User: What is the target, and where is the site?

Model: It is a DUF2958 domain-containing protein from Cytophagales, possibly just one domain. The site spans strands, loops and a helix, with hydrophobic side chains beside acidic ones. All structures and binding outcomes here are computed, not measured.

User: The target sequence is: MSLLSKDQLAKLIENGKKIENGSDETVPPIVLLRLPNNPPSAWFLASVDPLNHDKAFGLIEIAGDRPELGYVSIKELEDLRGYKNQGVYHDVLYESADRLDINLYARMAKDYGQITLRFTERVTKEDLLKFKS

The starting binder, a nanobody, is: QVQLQESGGGLVQPGGSLRLSCAASGRISGLPIMSWFRQAPGKEREFVATAVWRGGSTFYADSVQGRFTVSRDNAKNTVYLQMNSLKPEDTAVYYCAIYAKDPSKFFSFYWGQGTQVTVSS

The two are predicted to dock like this:
């Protein structure tokens, strides 16, 4: 069973092409994935490499460690297991969240200490004009 | 890069015990998730147990719950798998794996070479 739908993968590829072409368009994450462990882990994926669709880019928080931008293998995410032997799952709350550029989410996560969908105090009106889709 | 070395496998009778070790060396960034997997002949590799560094959380496959215990020694960068009440069905090559980032910020599994556990009369 694939972790990503065909539609999700297509959107990730489209974002990957924008980044590769040097576009200054916002690049919002497409999916927020979680592993149910304590401390929790999360992968907030924005793009895949257009030449290697297994190589994803996003904001990554592993076992309560400081969130940071980085890369993962989508196939390897399918091998992770957490609480009650559950695998990585989609966080449906992102479906109703603001579509912010991945770099703004990274700043918010640095401010808060975890990946968050809520604006932190340091997010300005100017940031929203620049980073909100 | 992270290097992993398993040890402690061997031949044991049903009902016996073994303790596997997985020593990690090299640069380890962040707080890793450390896991044990096993692969029996003719079968796919299966999850056995996970230890999360921060907070001490552990998780087990149903087939080993209550018989296997994972622990770690932070000073030695070593994870242990205590296997009690061993059954012939536990016969497999046991692999440790760590999910961590490299200096290029690529998060991936790093695998050991495996250690053979054989449970037989």
């Amino acid at each position: 069973m694939s972790l990503l739908s065909k539609d999700q993968l297509a959107k990730l590829i489209e974002n990957g092409k924008k980044i590769e072409n040097g576009s200054d368009e916002t690049v919002p994450p497409i999916v927020l994935l979680r592993l149910p462990n304590n401390p929790p882990s999360a992968w907030f994926l924005a793009s895949v490499d257009p030449l290697n669709h297994d190589k994803a880019f996003g904001l990554i928080e592993i076992a309560g460690d400081r969130p940071e931008l980085g890369y993962v293998s989508i196939k390897e995410l399918e091998d992770l297991r957490g609480y009650k032997n559950q695998g990585v799952y989609h966080d449906v709350l992102y479906e109703s969240a603001d579509r912010l550029d991945i770099n703004l989410y990274a700043r918010m996560a640095k401010d808060y200490g975890q990946i968050t969908l809520r604006f932190t105090e340091r997010v300005t009106k100017e940031d929203l004009l620049k980073f909100k889709s | 890069q992270v290097q992993l070395q398993e040890s402690g496998g061997g031949l044991v009778q049903p009902g016996g015990s073994l303790r596997l070790s997985c020593a990690a060396s090299g640069r380890i960034s962040g707080l890793p998730i450390m896991s044990w997997f096993r692969q029996a002949p003719g079968k796919e590799r299966e999850f056995v147990a996970t230890a999360v560094w921060r907070g001490g959380s552990t998780f087990y496959a149903d087939s080993v719950q209550g018989r296997f215990t994972v622990s770690r020694d932070n000073a030695k960068n070593t994870v242990y798998l205590q296997m009690n009440s061993l059954k012939p069905e536990d016969t497999a090559v046991y692999y440790c794996a760590i999910y961590a980032k490299d200096p290029s910020k690529f998060f991936s599994f790093y695998w050991g070479q495996g250690t053979q556990v054989t449970v037989s009369s």

Both are numbered sequentially, without an antibody scheme. Each step modifies the incumbent, the best design so far. First comes p.Phe59Tyr in CDR2, where Phe59 rests on target Asn37, Gly82 and Tyr83. What is the predicted consequence?

Model: Enhanced binding is predicted, making this the incumbent. Tyr59 keeps those contacts and hydrogen-bonds to the backbone of target Asn38, which may explain the gain.

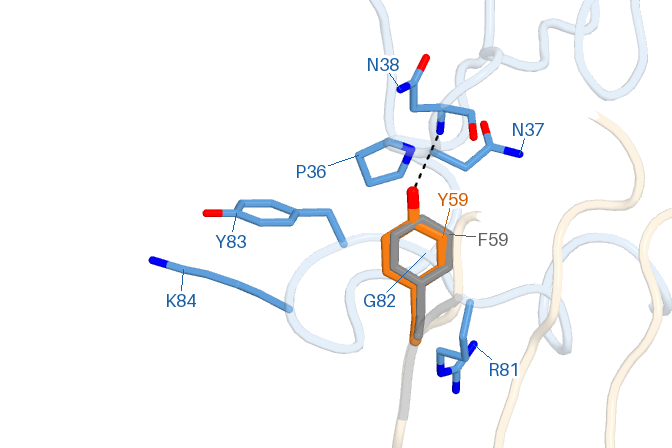
p.Phe59Tyr near target Asn37, Asn38 and Tyr83, with the old side chain gray, the new orange and the target blue. Dashes in these pictures mark polar contacts in a single prediction; only those that persist from model to model count as bonds in the text.

User: In CDR2, Val52 now touches target Asn37; in CDR3, Ser108 hydrogen-bonds to target Glu76. Would p.Val52Ile + p.Ser108His outcompete the incumbent?

Model: Plausibly yes, by prediction, and both carry forward. Ile52 still touches Asn37, while His108 only grazes Glu76. The contacts don't explain the gain.

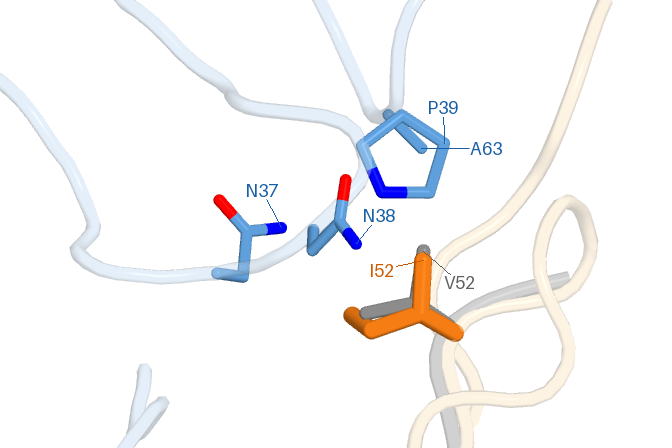
p.Val52Ile near target Asn37, Pro39 and Ala63.

User: Pro32 in CDR1 has no lasting target contact. Can p.Pro32Phe out-bind the incumbent?

Model: The prediction says it can, so it stays. Phe32 only brushes target Ile62 and Ala63, but binder Ile52 gains packing on Pro39, and binder Tyr99 on Trp43. The benefit may be indirect, through loop reshaping.

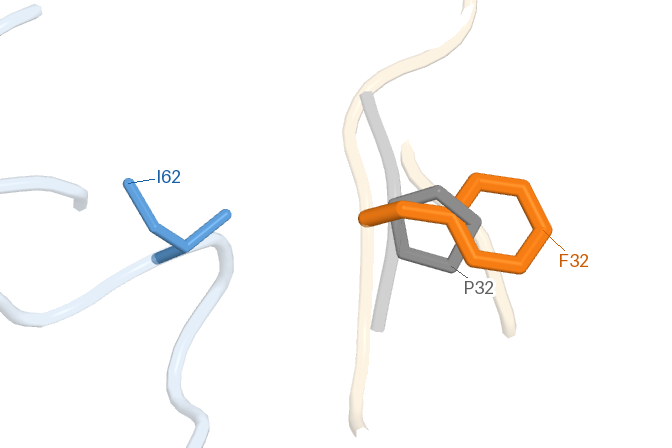
p.Pro32Phe near target Ile62.

User: Phe109 in CDR3 lies against target Glu76, Asp79 and Leu80. Does p.Phe109Arg improve binding?

Model: No, predicted binding is far worse. Arg109 keeps a backbone hydrogen bond to Glu76 but loses Asp79, and binder Arg45 loses its salt bridge to that aspartate. Despite the nearby acids, this spot probably suits a nonpolar side chain.

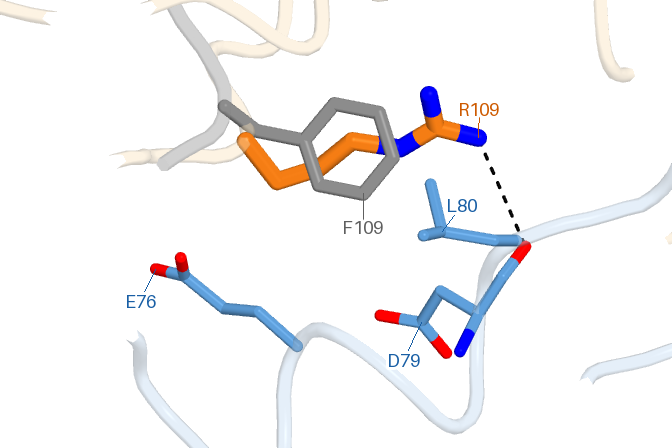
p.Phe109Arg near target Glu76, Asp79 and Leu80.

User: Trp53 in CDR2 has no regular partner, while Tyr59 bonds to target Asn38. Does p.Trp53Arg + p.Tyr59Phe leave affinity intact?

Model: No, predicted affinity drops. Arg53 touches target Ala63 and forms a salt bridge with Asp65, but binder Leu31 loses both residues and Phe59 lacks the Asn38 bond. Either loss could outweigh the bridge.

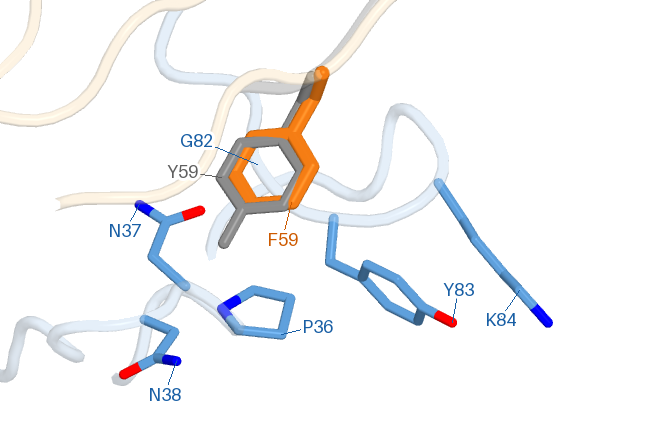
p.Tyr59Phe near target Asn37, Asn38 and Tyr83.

User: His108 just skims target Glu76. What follows from p.His108Ser?

Model: Reduced binding is predicted. Ser108 regains its hydrogen bond to Glu76, while binder Leu31 slips off target Ala63. This reversal suggests histidine contributed to the earlier paired gain, though how is unclear.

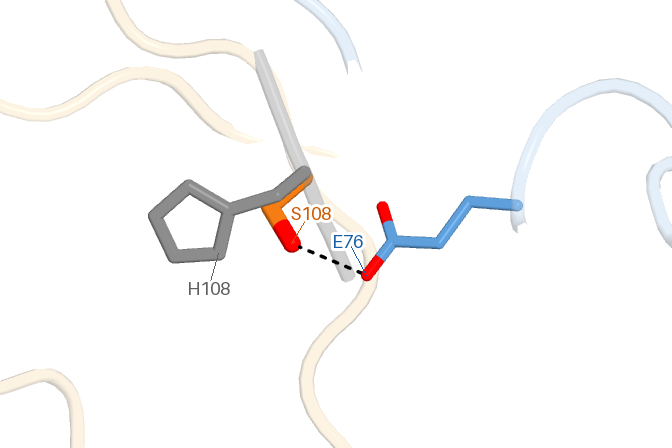
p.His108Ser near target Glu76.

User: Lys101 in CDR3 forms a salt bridge with target Glu68, and Tyr59 bonds to Asn38. Would p.Tyr59Phe + p.Lys101Arg outcompete the incumbent?

Model: No, it is expected to lose. Arg101 preserves the bridge, but Phe59 loses Asn38 and Gly82, and binder Leu31 leaves target Ala63 and Asp65. Those losses may matter, but arginine's own effect isn't isolated.

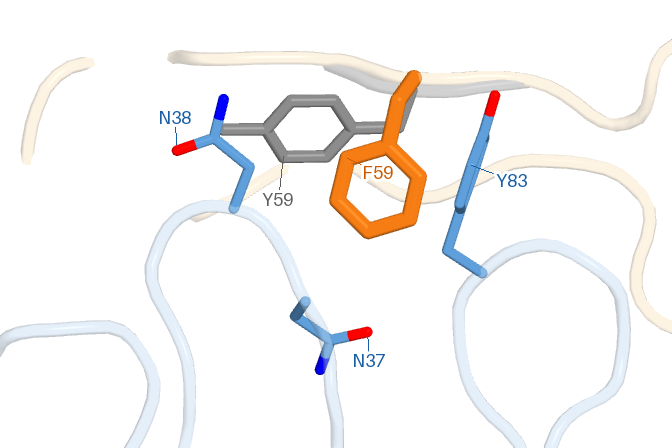
p.Tyr59Phe near target Asn37, Asn38 and Tyr83, with the old binder laid onto the new pose.

User: Back to His108 and its faint contact with target Glu76: can p.His108Tyr out-bind the incumbent?

Model: No, it falls short in the prediction. Tyr108 touches Glu76 just as faintly, so the contacts leave the preference for histidine unexplained.

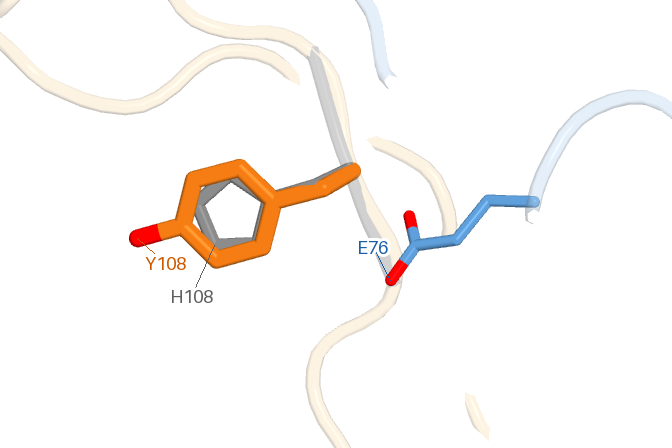
p.His108Tyr near target Glu76.

User: Gly56 in CDR2 makes no sustained target contact. Does p.Gly56Leu improve binding?

Model: No, it is predicted to be roughly neutral, so the incumbent stands. Leu56 finds no partner either, and probably sits outside the interface.

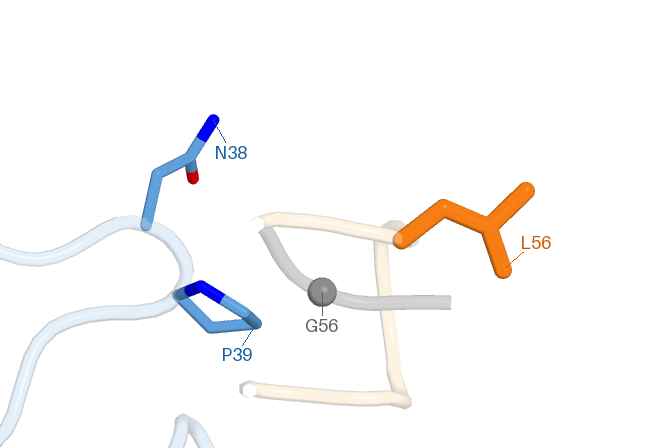
p.Gly56Leu near target Asn38 and Pro39.

User: Phe109 covers target Glu76, Asp79 and Leu80. Does p.Phe109Leu leave affinity intact?

Model: Yes, predicted affinity is about the same, and the incumbent stays. Leu109 keeps all those contacts and the backbone bond to Glu76. Given arginine's result, hydrophobic bulk seems to matter more than aromaticity.

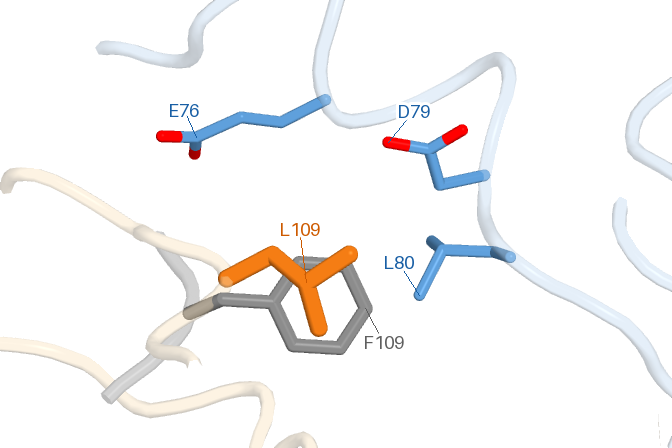
p.Phe109Leu near target Glu76, Asp79 and Leu80.

User: Tyr59 touches target Asn37, Asn38, Gly82 and Tyr83. What is the consequence of p.Tyr59Ala?

Model: Binding is predicted to be essentially unaltered, so it isn't adopted. Ala59 reaches only Gly82, meaning the Asn38 bond is dispensable. Perhaps a ring by this polar loop pays its way only with a hydroxyl, but the contacts don't explain the tie.

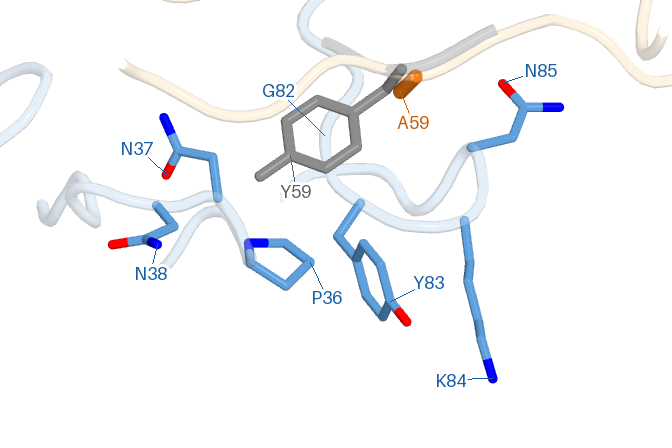
p.Tyr59Ala near target Asn37, Gly82 and Tyr83.

User: Phe107 in CDR3 sits on target Ile60, Ile62 and Glu68, pairing backbones with Tyr71; Tyr59 bonds to Asn38. Would p.Tyr59Phe + p.Phe107Tyr outcompete the incumbent?

Model: No, it would plausibly lose, as modelled. Tyr107 keeps both isoleucines, adds Val72 and hydrogen-bonds to Glu68, while Phe59 loses Asn38. Phe59 already trailed tyrosine in the first step, so Tyr107 needn't be the cause.

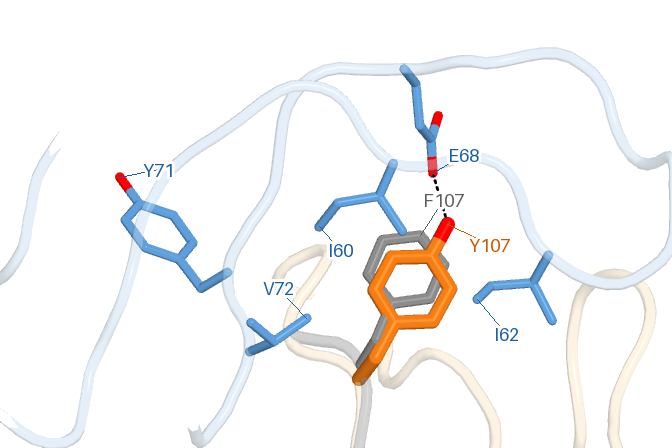
p.Phe107Tyr near target Ile60, Ile62 and Glu68.

User: Gly56 is unengaged, and Phe107 rests on target Ile60, Ile62 and Glu68. Can p.Gly56His + p.Phe107Val out-bind the incumbent?

Model: No, a tie is predicted, and neither is kept. His56 stays unengaged. Val107 loses Ile60 and Glu68 but touches Ile62 and Val72 and still pairs with Tyr71. Valine's affinity for strand geometry might offset its smaller size.

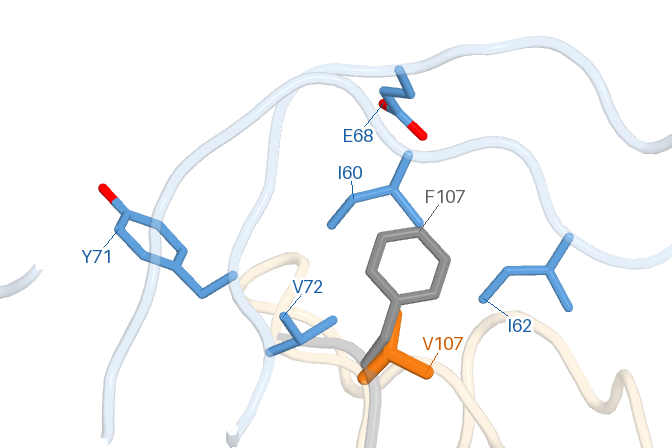
p.Phe107Val near target Ile62, Tyr71 and Val72.

User: From those same contacts, does p.Gly56Leu + p.Phe107Leu improve binding?

Model: No, predicted binding worsens. Leu107 keeps the backbone pairing but packs only against target Ile62, and binder Lys101 loses packing on Glu68. Leu56, still unengaged, was neutral alone, which points to a poorer fit by Leu107.

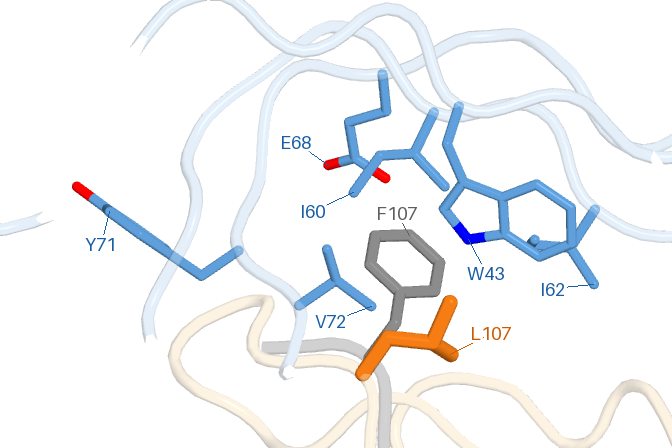
p.Phe107Leu near target Ile60, Ile62 and Tyr71.

User: With Tyr59 bonded to target Asn38 and Phe107 on the isoleucines, does p.Tyr59Phe + p.Phe107Val leave affinity intact?

Model: No, computed affinity drops. The Asn38 bond goes, and Val107 retains only Ile62 and the Tyr71 pairing. Valine was tolerated alongside His56, so Phe59 is the likelier cause, though not isolated here.

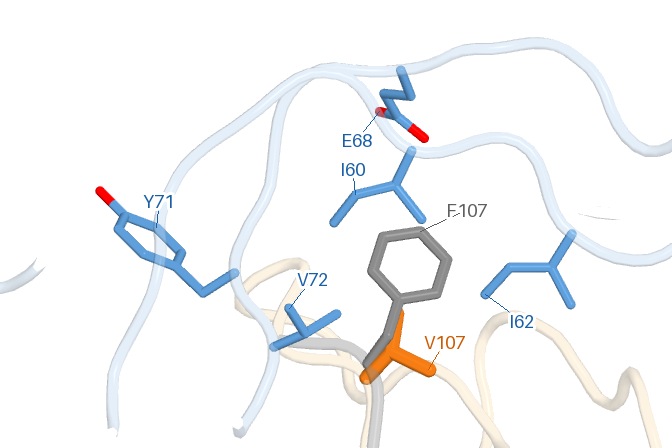
p.Phe107Val near target Ile60, Ile62 and Tyr71.

User: Gly30 in CDR1 grazes target Asp65. Tyr99 in CDR3 nestles against target Trp43, Ile62 and Leu80, hydrogen-bonding to Trp43. What follows from p.Gly30Leu + p.Tyr99Trp?

Model: Greatly reduced binding is predicted. Trp99 additionally reaches Val72 and Leu77 but loses the hydrogen bond. Leu30 finds no partner, and binder Leu31 leaves target Ala63 and Asp65. An oversized ring or a disturbed CDR1 could be responsible.

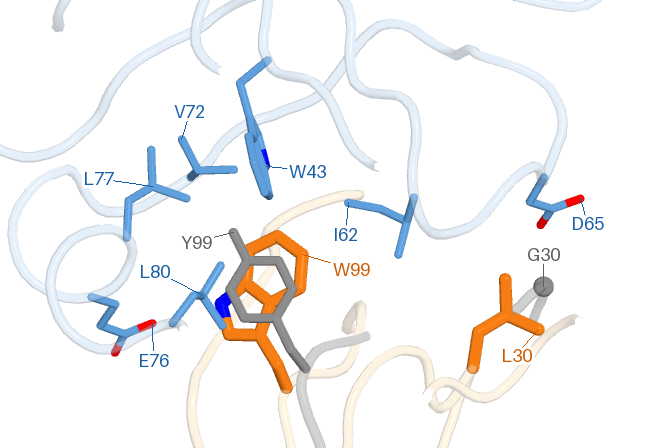
p.Gly30Leu + p.Tyr99Trp near target Trp43, Ile62, Asp65 and Leu80.

User: Ile52 contacts target Asn37, Pro39 and Ala63, and Lys101 bridges to Glu68. Would p.Ile52Arg + p.Lys101Gly outcompete the incumbent?

Model: No, it is expected to lose by a wide margin. Arg52 gives up Asn37 and hydrogen-bonds to the Ala63 backbone, while Gly101 loses Glu68 entirely. The missing salt bridge is a plausible cause, but the replacements can't be separated.

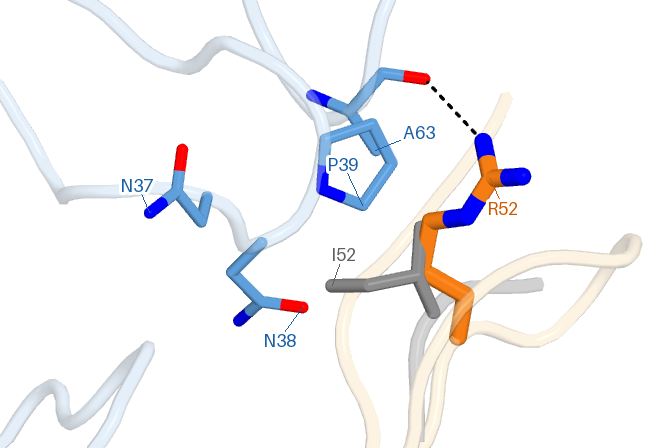
p.Ile52Arg near target Asn37, Pro39 and Ala63.

User: Which design is best overall?

Model: The one carrying p.Pro32Phe + p.Val52Ile + p.Phe59Tyr + p.Ser108His. It is predicted to bind far better than the start, with moderate confidence in its interface.

Its sequence is: QVQLQESGGGLVQPGGSLRLSCAASGRISGLFIMSWFRQAPGKEREFVATAIWRGGSTYYADSVQGRFTVSRDNAKNTVYLQMNSLKPEDTAVYYCAIYAKDPSKFFHFYWGQGTQVTVSS

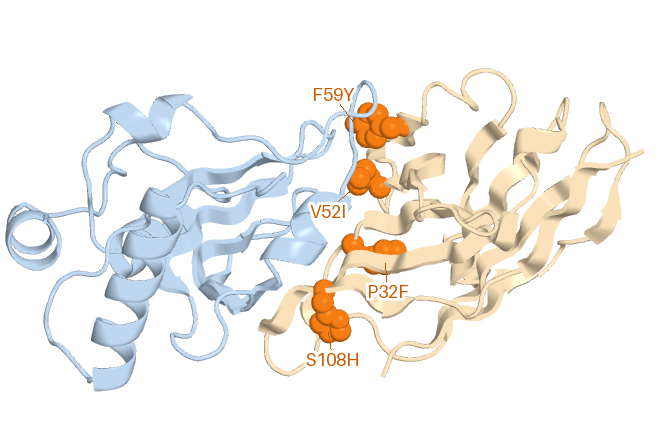
The final complex, target pale blue and binder pale orange, with side chains that differ from the start as orange spheres.

User: What does this target want from a binder?

Model: The predictions favor a CDR3 that pairs backbones with target Tyr71 through binder positions 105 and 107 and covers the hydrophobic surface nearby. That means Tyr99 against target Trp43, Ile62 and Leu80, Phe107 over Ile60 and Ile62, and phenylalanine or leucine at 109 over Leu80. Valine at 107 can be tolerated.

Around that core, the favored design sets binder Lys101 against target Glu68 and framework Arg45 against Asp79, with Ile52 by Pro39. Histidine beats serine and tyrosine at 108, phenylalanine beats proline at 32, and tyrosine or even alanine serves at 59. Position 56 offers no evident gain.

The predictions disfavor Arg109, Phe59 and probably Leu107, as well as Leu30 with Trp99 and Arg52 with Gly101. An added hydrogen bond or salt bridge does not by itself promise better predicted binding.